The target is a carboxypeptidase-like regulatory domain-containing protein from Methanobrevibacter, or possibly one domain of it: MAIELPPFSKIYKQREGVDKFFYDKLVEVVEVVNALTEAKTSKVNLSVKDDNAEGVAGAQVTLTSGGNTYTSGDTGNAGGASINKVPYGVYSVTVTVPEGYTALASYDNVTVNSENTSVNLTVNKNTTI

The starting design is a 63-residue minibinder: SNYVIKMFRTMFRTLRVVRKLVKEKPNKKEVKKVLKKLLDLMIDFAKKYPEELEEVVKELESQ

The predicted pose of the binder on its target:
């Protein structure tokens, strides 16, 4: 939501100088705030598959950057999920797996820098009963 | 004046947006910097126009 300022040019004759100093400073602040409010975000599309390339249902993926976390809903039968409105940045990845699976010890960081981001993650299917 | 009141209204609206940004992006240095700039500006403006500030505060309290 953009913050709009009242037009200065219509009333500057009443308080020329002093009001313009404060107005110009407020314009500067508002412009920065509007830019921060319009900060770019991405839809992150997730695919969680096992070591046989089969989709893993019931997993969750968490992206973490600077104390902020973004977690998906449960993956579907094809291993798919998404996270909306993830700010641009570099994220560490954690996968919460359903019973019968083991996450990798670590995952490569994900760089989010476009309106849509695809992340393909592998987990190991447990071989014991 | 009416214009000073409008300036305060804009400052308070801007502060509301910045407070939301702090909640959504607590670790972003740019958000902290703009909050400080806004607060410093509001303090300086309020020192110059205390009567208009009082009027705007009463207006906000009635909402």
């Amino acid at each position: 939501m953009a913050i709009e300022l009242p037009p200065f040019s219509k009333i500057y004759k009443q308080r020329e100088g002093v009001d313009k100093f404060f107005y110009d400073k407020l314009v500067e602040v508002v412009e920065v705030v509007n830019a921060l409010t319009e900060a770019k975000t991405s839809k992150v599309n997730l695919s969680v598959k096992d070591d046989n390339a089969e989709g893993v249902a019931g997993a969750q993926v968490t992206l973490t950057s600077g104390g902020n976390t973004y977690t998906s809903g449960d993956t579907g039968n094809a291993g798919g999920a998404s996270i909306n409105k993830v700010p641009y940045g570099v994220y560490s990845v954690t996968v919460t797996v359903p019973e019968g699976y083991t996450a990798l010890a670590s995952y490569d960081n994900v760089t989010v820098n476009s309106e849509n981001t695809s992340v393909n993650l592998t987990v190991n299917k447990n071989t014991t009963i | 004046s009416n214009y000073v009141i409008k300036m305060f209204r804009t400052m308070f609206r801007t502060l509301r947006v910045v407070r939301k940004l702090v909640k959504e992006k607590p670790n972003k240095k740019e958000v902290k910097k703009v909050l400080k700039k806004l607060l410093d500006l509001m303090i300086d403006f309020a020192k110059k126009y205390p009567e208009e500030l009082e009027e705007v505060v009463k207006e906000l309290e009635s909402q």

The binder lays two helices against a largely hydrophobic helical face of the target, running from F22 and Y23 through L26, V29 and V33 to L36. The binder's first helix also meets the target's N-terminal stretch, and the loop between its helices sits by target L36. All structures and effects on binding described here are computed, and none has been measured.

## Candidate 1: Y3F + L41F

Given Y3F + L41F, the variant is expected to bind about as well as the starting design. Without its hydroxyl, binder F3 stays against target P6, F8 and Y23, trading I11 for Y12, V18 and a backbone hydrogen bond to E16. On the second helix, F41 covers the same target F22, K25 and L26 as the leucine. Binder M11 and K25 lose their contacts, and the start remains the working design.

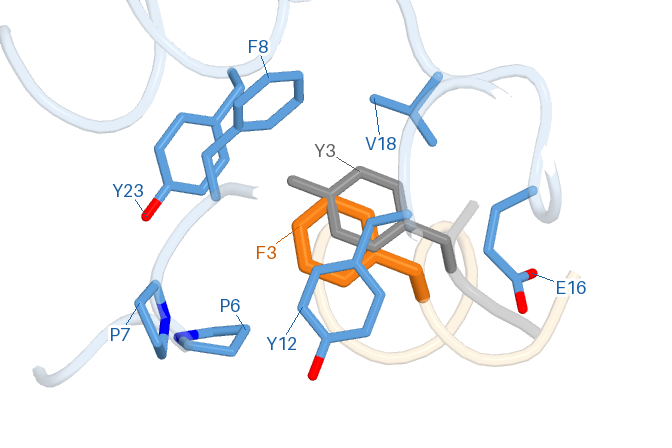
Y3F near target P6, F8, Y12, E16, V18 and Y23, with the old side chain gray, the new one orange and target residues blue. Throughout, dashed lines are the polar contacts of just the one model drawn; some don't hold up in repeat predictions, and the text doesn't count them.

## Candidate 2: L38Q + L41N

There is reason to expect that L38Q + L41N makes binding much weaker. These second-helix leucines cover target V29 and the F22, K25 and L26 patch, and with amides in their place the binder cannot be docked reliably. Burying polar groups on that greasy surface is probably costly, though the pair does not separate the two effects.

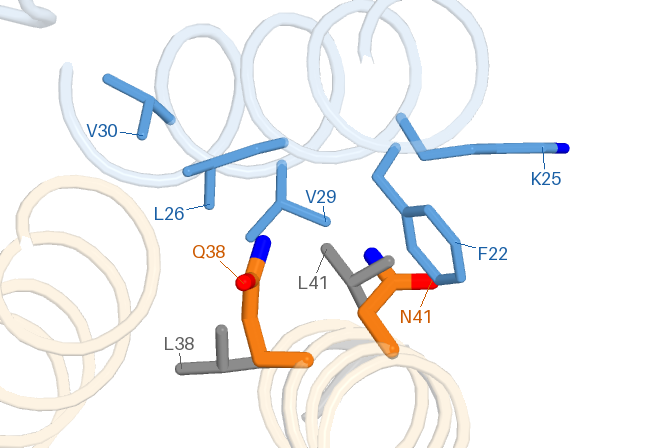
L38Q + L41N laid onto the earlier pose, with target F22, K25, L26, V29 and V30.

## Candidate 3: V4A + K48V

The predicted verdict on V4A + K48V is stabilizing for binding. Binder position 4 makes no lasting contact with either side chain. At the end of the second helix, V48 rests on target F22 as the lysine did, perhaps suiting the ring better without a charge. Binder Y3 also gains a hydrogen bond to the backbone of target D19. Neither replacement can be credited alone, and both enter the working design.

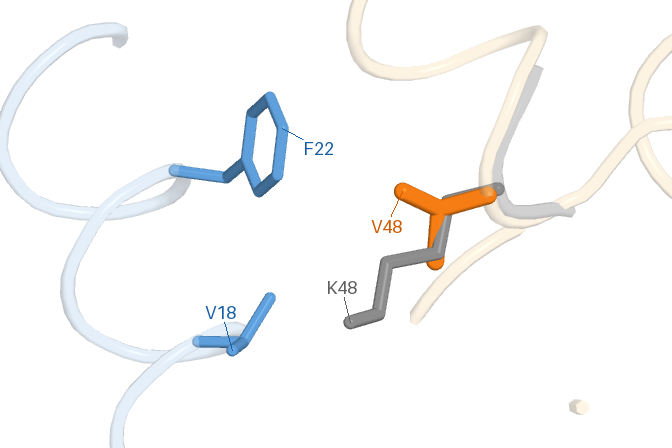
K48V with target V18 and F22.

## Candidate 4: K25F + F45Q

The binder bearing K25F + F45Q is predicted to underperform the working design, and its placement becomes uncertain. Phenylalanine cannot supply the side-chain hydrogen bond that binder K25 offers the backbone of target L36, while glutamine removes an aromatic partner for target F22. Either loss could be responsible.

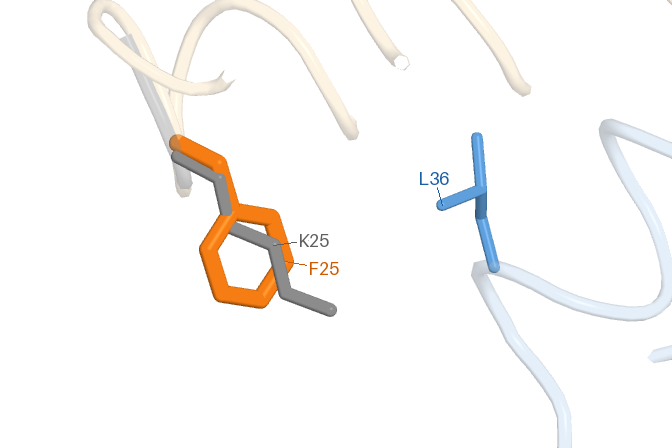
K25F laid onto the earlier pose, beside target L36.

## Candidate 5: V17A

With V17A, predicted affinity is essentially flat. The first-helix alanine still touches target I3 but no longer reaches V33, and binder L21 slips off target T37. These contacts appear dispensable, but removing them gains nothing, so valine stays.

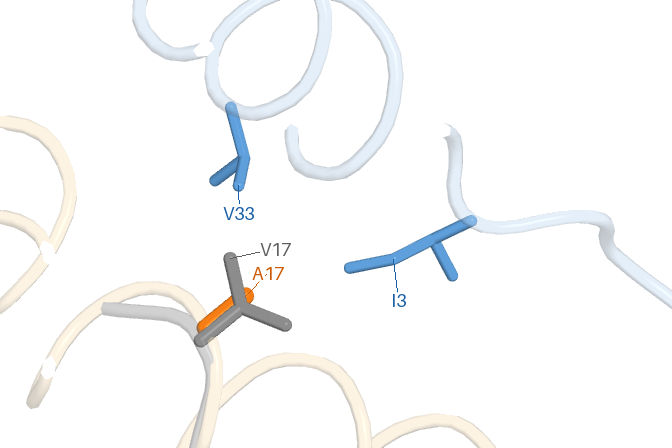
V17A with target I3 and V33, the old binder laid onto the new pose.

## Candidate 6: M11L + L38W

Given M11L + L38W, the variant is expected to fall far short of the working design. Binder M11 lies against target L26 and L38 against V29, but no dependable arrangement emerges for the variant. Both replacements are hydrophobic, which points to shape: tryptophan may be too bulky, or leucine may fit less well than flexible methionine.

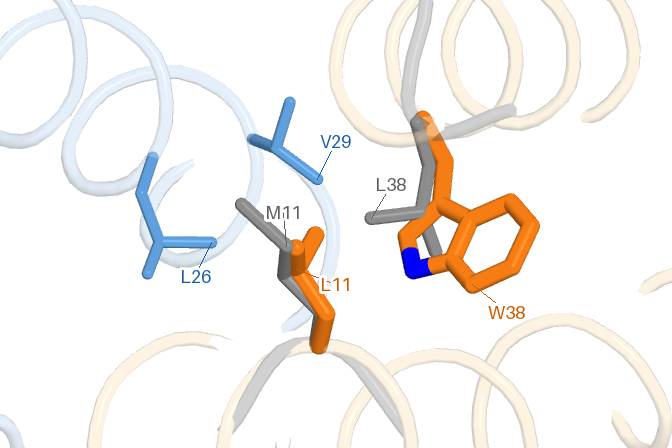
M11L + L38W with target L26 and V29.

## Candidate 7: S1D + V18F

S1D + V18F is likely, by the prediction, to weaken binding greatly, and it leaves the binding mode unresolved. Binder S1 has no persistent target contact, whereas V18 sits directly on target V33. A ring crowding that spot is the more natural suspect, although the added N-terminal charge is not tested separately.

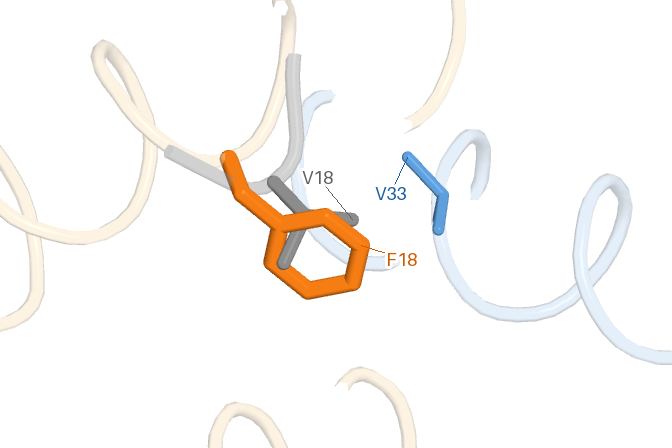
V18F laid onto the earlier pose, against target V33.

## Candidate 8: T14F

T14F is computed to be strongly destabilizing for binding. The small threonine, midway along the binder's first helix, fits against target I3 and V33. With phenylalanine as the only change, the complex can no longer be modelled with confidence. The helices probably approach too closely here to admit a ring.

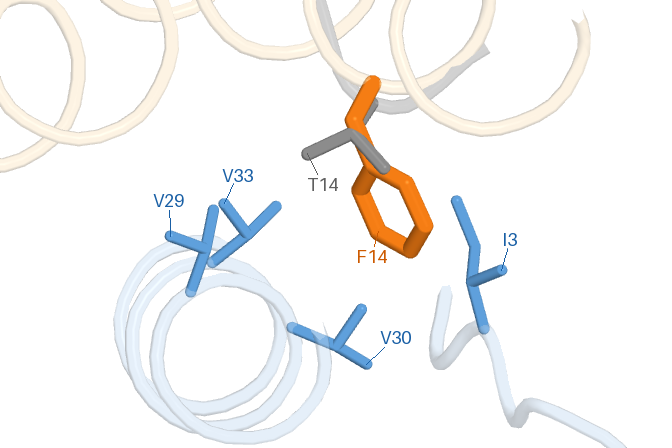
T14F with target I3, V29, V30 and V33.

## Candidate 9: L38Q

The binder bearing L38Q alone is predicted to do far worse than the working design, again without a settled position on the target. Losing the leucine over target V29 is therefore damaging without any help from L41N. Together with the tryptophan variant, this suggests a site that needs both a nonpolar side chain and roughly leucine's size.

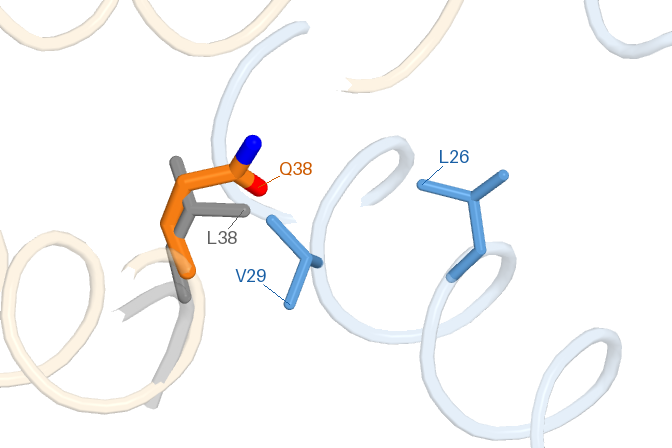
L38Q with target L26 and V29.

## Candidate 10: K25W + N27G

With K25W + N27G, predicted affinity goes up. In the binder's loop, K25 offered a hydrogen bond to the backbone of target L36. W25 instead lies against L36 and reaches T41, Y70 and K85 on the target's strands, hydrogen bonding to the K85 backbone. An indole suits such a spot, combining a broad face with a donor.

Binder N27 had no stable contact, while G27 just brushes target G67, N68 and T69, and may let the loop bend closer. The two replacements are carried forward together, their separate contributions unknown.

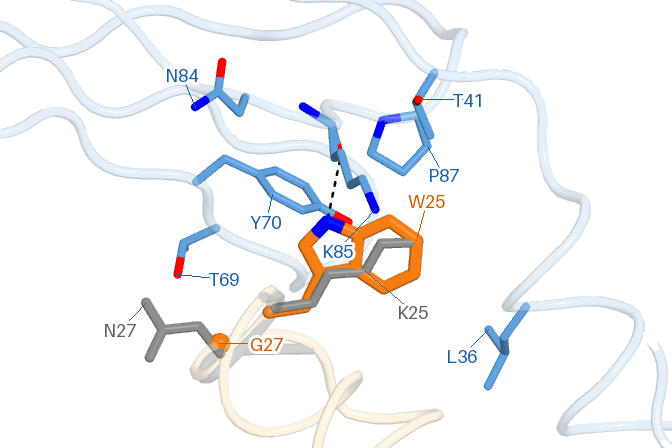
K25W + N27G with target L36, T41, T69, Y70, N84, K85 and P87, the old binder laid onto the new pose.

## Candidate 11: N2F + M7Y

Given N2F + M7Y, the variant is expected to bind less well than the working design. Binder position 2 stays clear of the target. M7 lay on target F22, Y23 and L26, but Y7 keeps only Y23 and turns toward P6, I11 and a hydrogen bond with the S9 backbone. Binder Y3 loses target D19, and M11 loses L26. The new contacts seem a poor exchange, though N2F may also contribute.

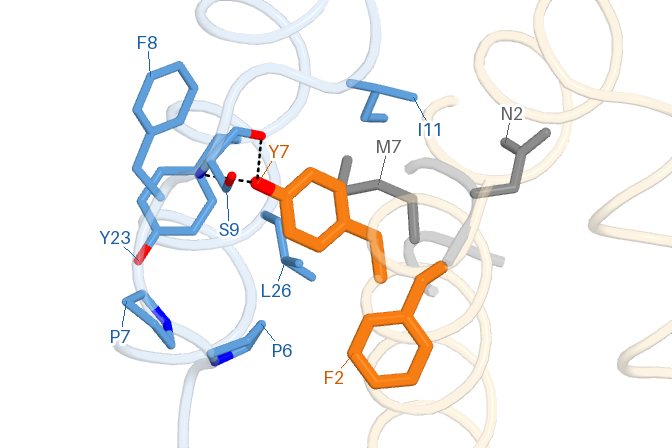
N2F + M7Y with target P6, P7, F8, S9, I11, Y23 and L26.

## Candidate 12: T14N + V34Y

We can expect T14N + V34Y to make binding much weaker, and the model finds no convincing way to seat the binder. Binder T14 meets target V33, and V34 nestles among target V29, V32 and V33. An amide at the first position and a large ring at the second could each disturb this close packing.

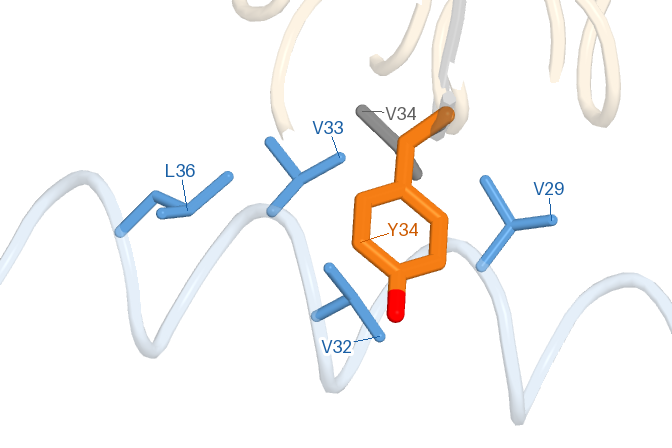
V34Y laid onto the earlier pose, with target V29, V32, V33 and L36.

## Candidate 13: E24M + L41F

The predicted verdict on E24M + L41F is neutral. Binder M24 stays against target K85 but gives up the glutamate's salt bridge. F41 again keeps the leucine's neighbors, while binder D44 loses target F22. Unless effects cancel, the salt bridge matters little and position 41 has room for a ring. Neither replacement is kept.

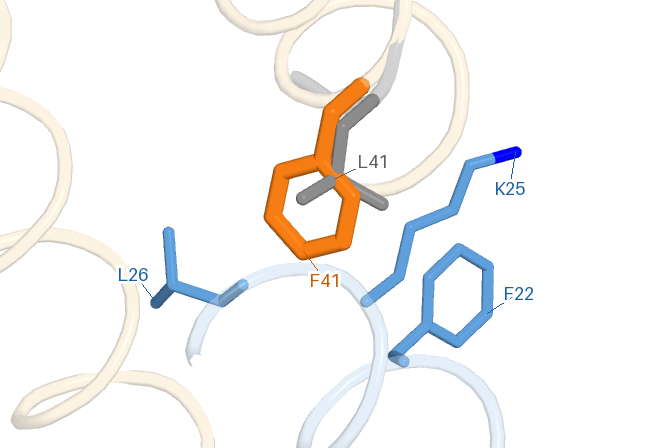
L41F with target F22, K25 and L26.

## Candidate 14: K28N

The binder bearing K28N is predicted to outperform the working design by a wide margin. In the binder's loop, K28 touched target L36 and hydrogen bonded to Y70; asparagine keeps only the hydrogen bond. The contacts alone do not explain so large a gain. A short, neutral side chain may hold Y70 with less freedom to lose, or steady the loop. N28 joins the working design.

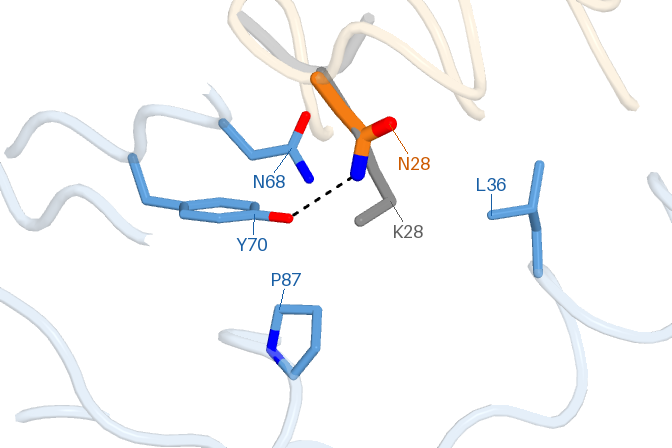
K28N with target L36, N68, Y70 and P87.

## Candidate 15: M7F

With M7F, predicted affinity holds level. Binder F7 covers target F22, Y23 and L26 just as methionine does. A ring evidently fits, so the earlier tyrosine variant may have suffered from its hydroxyl or from N2F. Methionine stays.

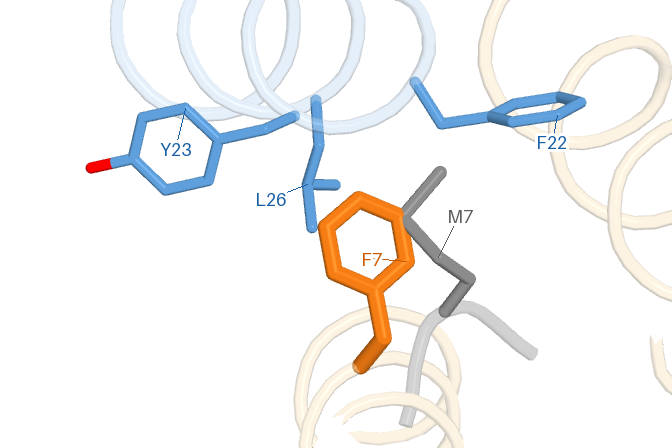
M7F with target F22, Y23 and L26.

## Candidate 16: N28V + K29Y

Given N28V + K29Y, the variant is expected to fall well below the working design. Binder V28 touches target N68 and Y70 but cannot make asparagine's hydrogen bond. At the start of the second helix, Y29 keeps the backbone bond to target N68 and loses G67. New contacts from binder W25 to target K85 and G27 to T69 do not compensate. The missing Y70 bond is a plausible cause, but is not isolated.

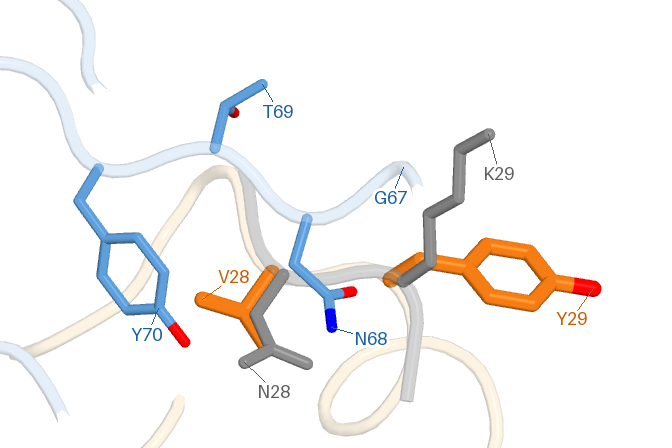
N28V + K29Y with target G67, N68, T69 and Y70.

## Candidate 17: M7L

There is reason to expect that M7L makes binding neither stronger nor weaker. Binder L7 retains target Y23 but not F22 or L26, and binder Y3 loses its hydrogen bond to the backbone of target D19. This end of the interface seems forgiving, and the working design is unchanged.

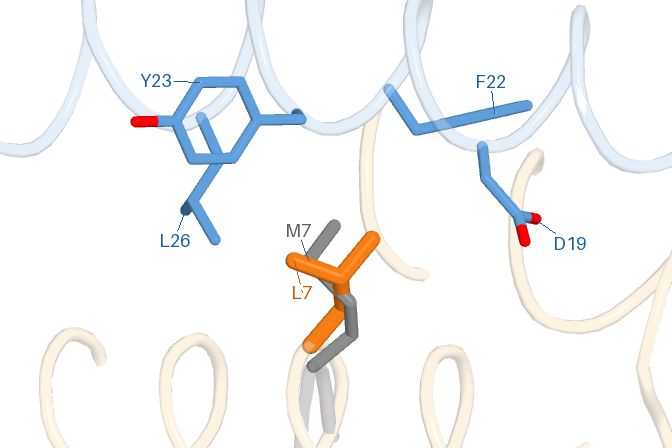
M7L with target D19, F22, Y23 and L26.

## Candidate 18: E30R + D44Y

E30R + D44Y comes out as strongly destabilizing for predicted binding. Binder E30 only grazes target L36 and N68, whereas R30 lies on V32 and L36. Y44 touches target F22 as the aspartate did, and binder M7 loses that ring. The contacts offer little explanation. Tyrosine may crowd F22, or removing two negative charges and adding a positive one may be unfavorable.

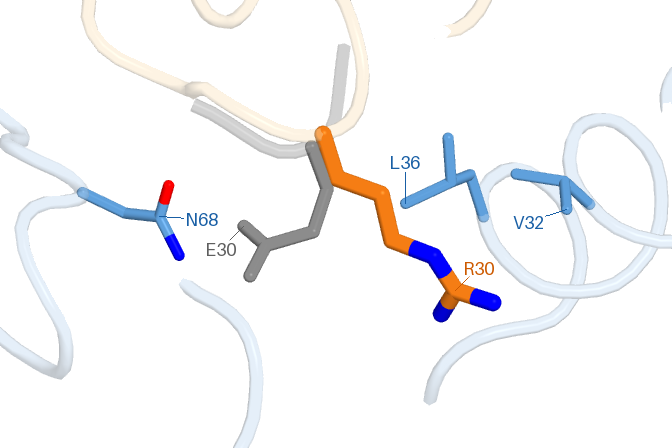
E30R with target V32, L36 and N68.

## Candidate 19: Y3F + N28Q

The binder bearing Y3F + N28Q is predicted to underperform the working design badly. Binder F3 touches target D19 and Y23 but lacks the hydrogen bond to the D19 backbone. Q28 bonds to both target N68 and Y70, and binder W25 adds contacts with T41 and K85, while L21 loses target L36. Since M7L gave up the D19 bond at little cost, suspicion falls on glutamine's extra length, although the pair cannot establish that.

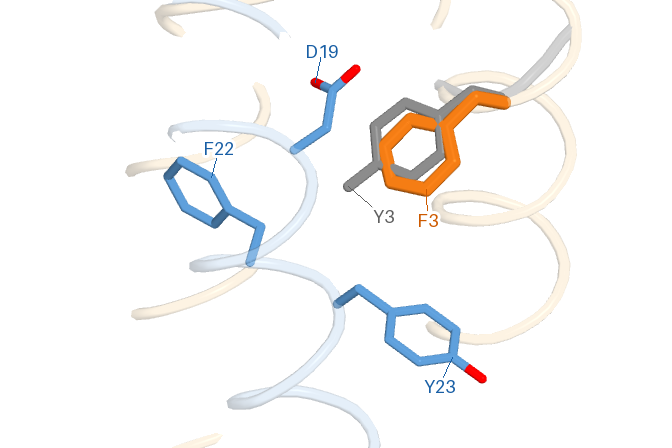
Y3F with target D19, F22 and Y23.

## What the target wants

The best design is candidate 14, which carries V4A + K25W + N27G + K28N + K48V. It has a confidently modelled interface and is predicted to bind far better than the start: SNYAIKMFRTMFRTLRVVRKLVKEWPGNKEVKKVLKKLLDLMIDFAKVYPEELEEVVKELESQ

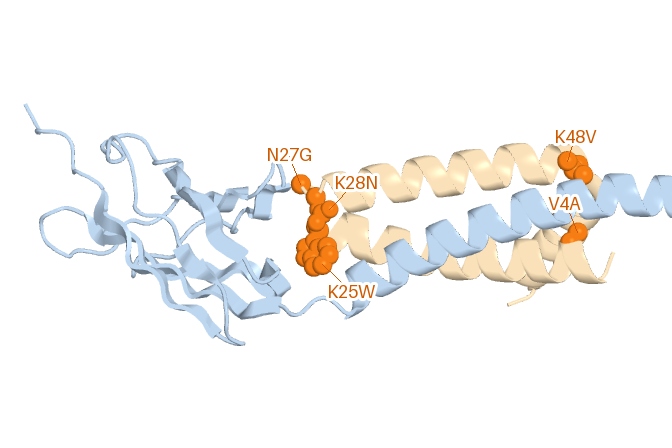
The whole final complex, with the target pale blue, the binder pale orange and side chains that differ from the start as orange spheres.

The predictions favor a close-fitting, largely nonpolar center over target L26, V29 and V33, supplied by binder M11, T14, V18, V34 and L38. The clearest evidence is for keeping position 14 small and position 38 a leucine. Paired replacements also argue against rings at 18 and 34 and against extra bulk at 38.

Around target F22, they favor hydrophobic cover from binder positions 7, 41, 45 and 48, with more latitude in shape. Methionine, phenylalanine or leucine serves at 7, and leucine or phenylalanine at 41. Variants with amides at 41 or 45 fare poorly, though each carries a second change.

The binder's loop is best extended onto the target's strands, with W25 against target L36, Y70 and the K85 backbone, glycine at 27, and a short, neutral asparagine at 28 bonding to Y70. Lysine there is much less favorable, as are the paired variants with valine or glutamine. Overall, the predictions discourage crowding the center or making it polar, and they do not reward extra contacts for their own sake.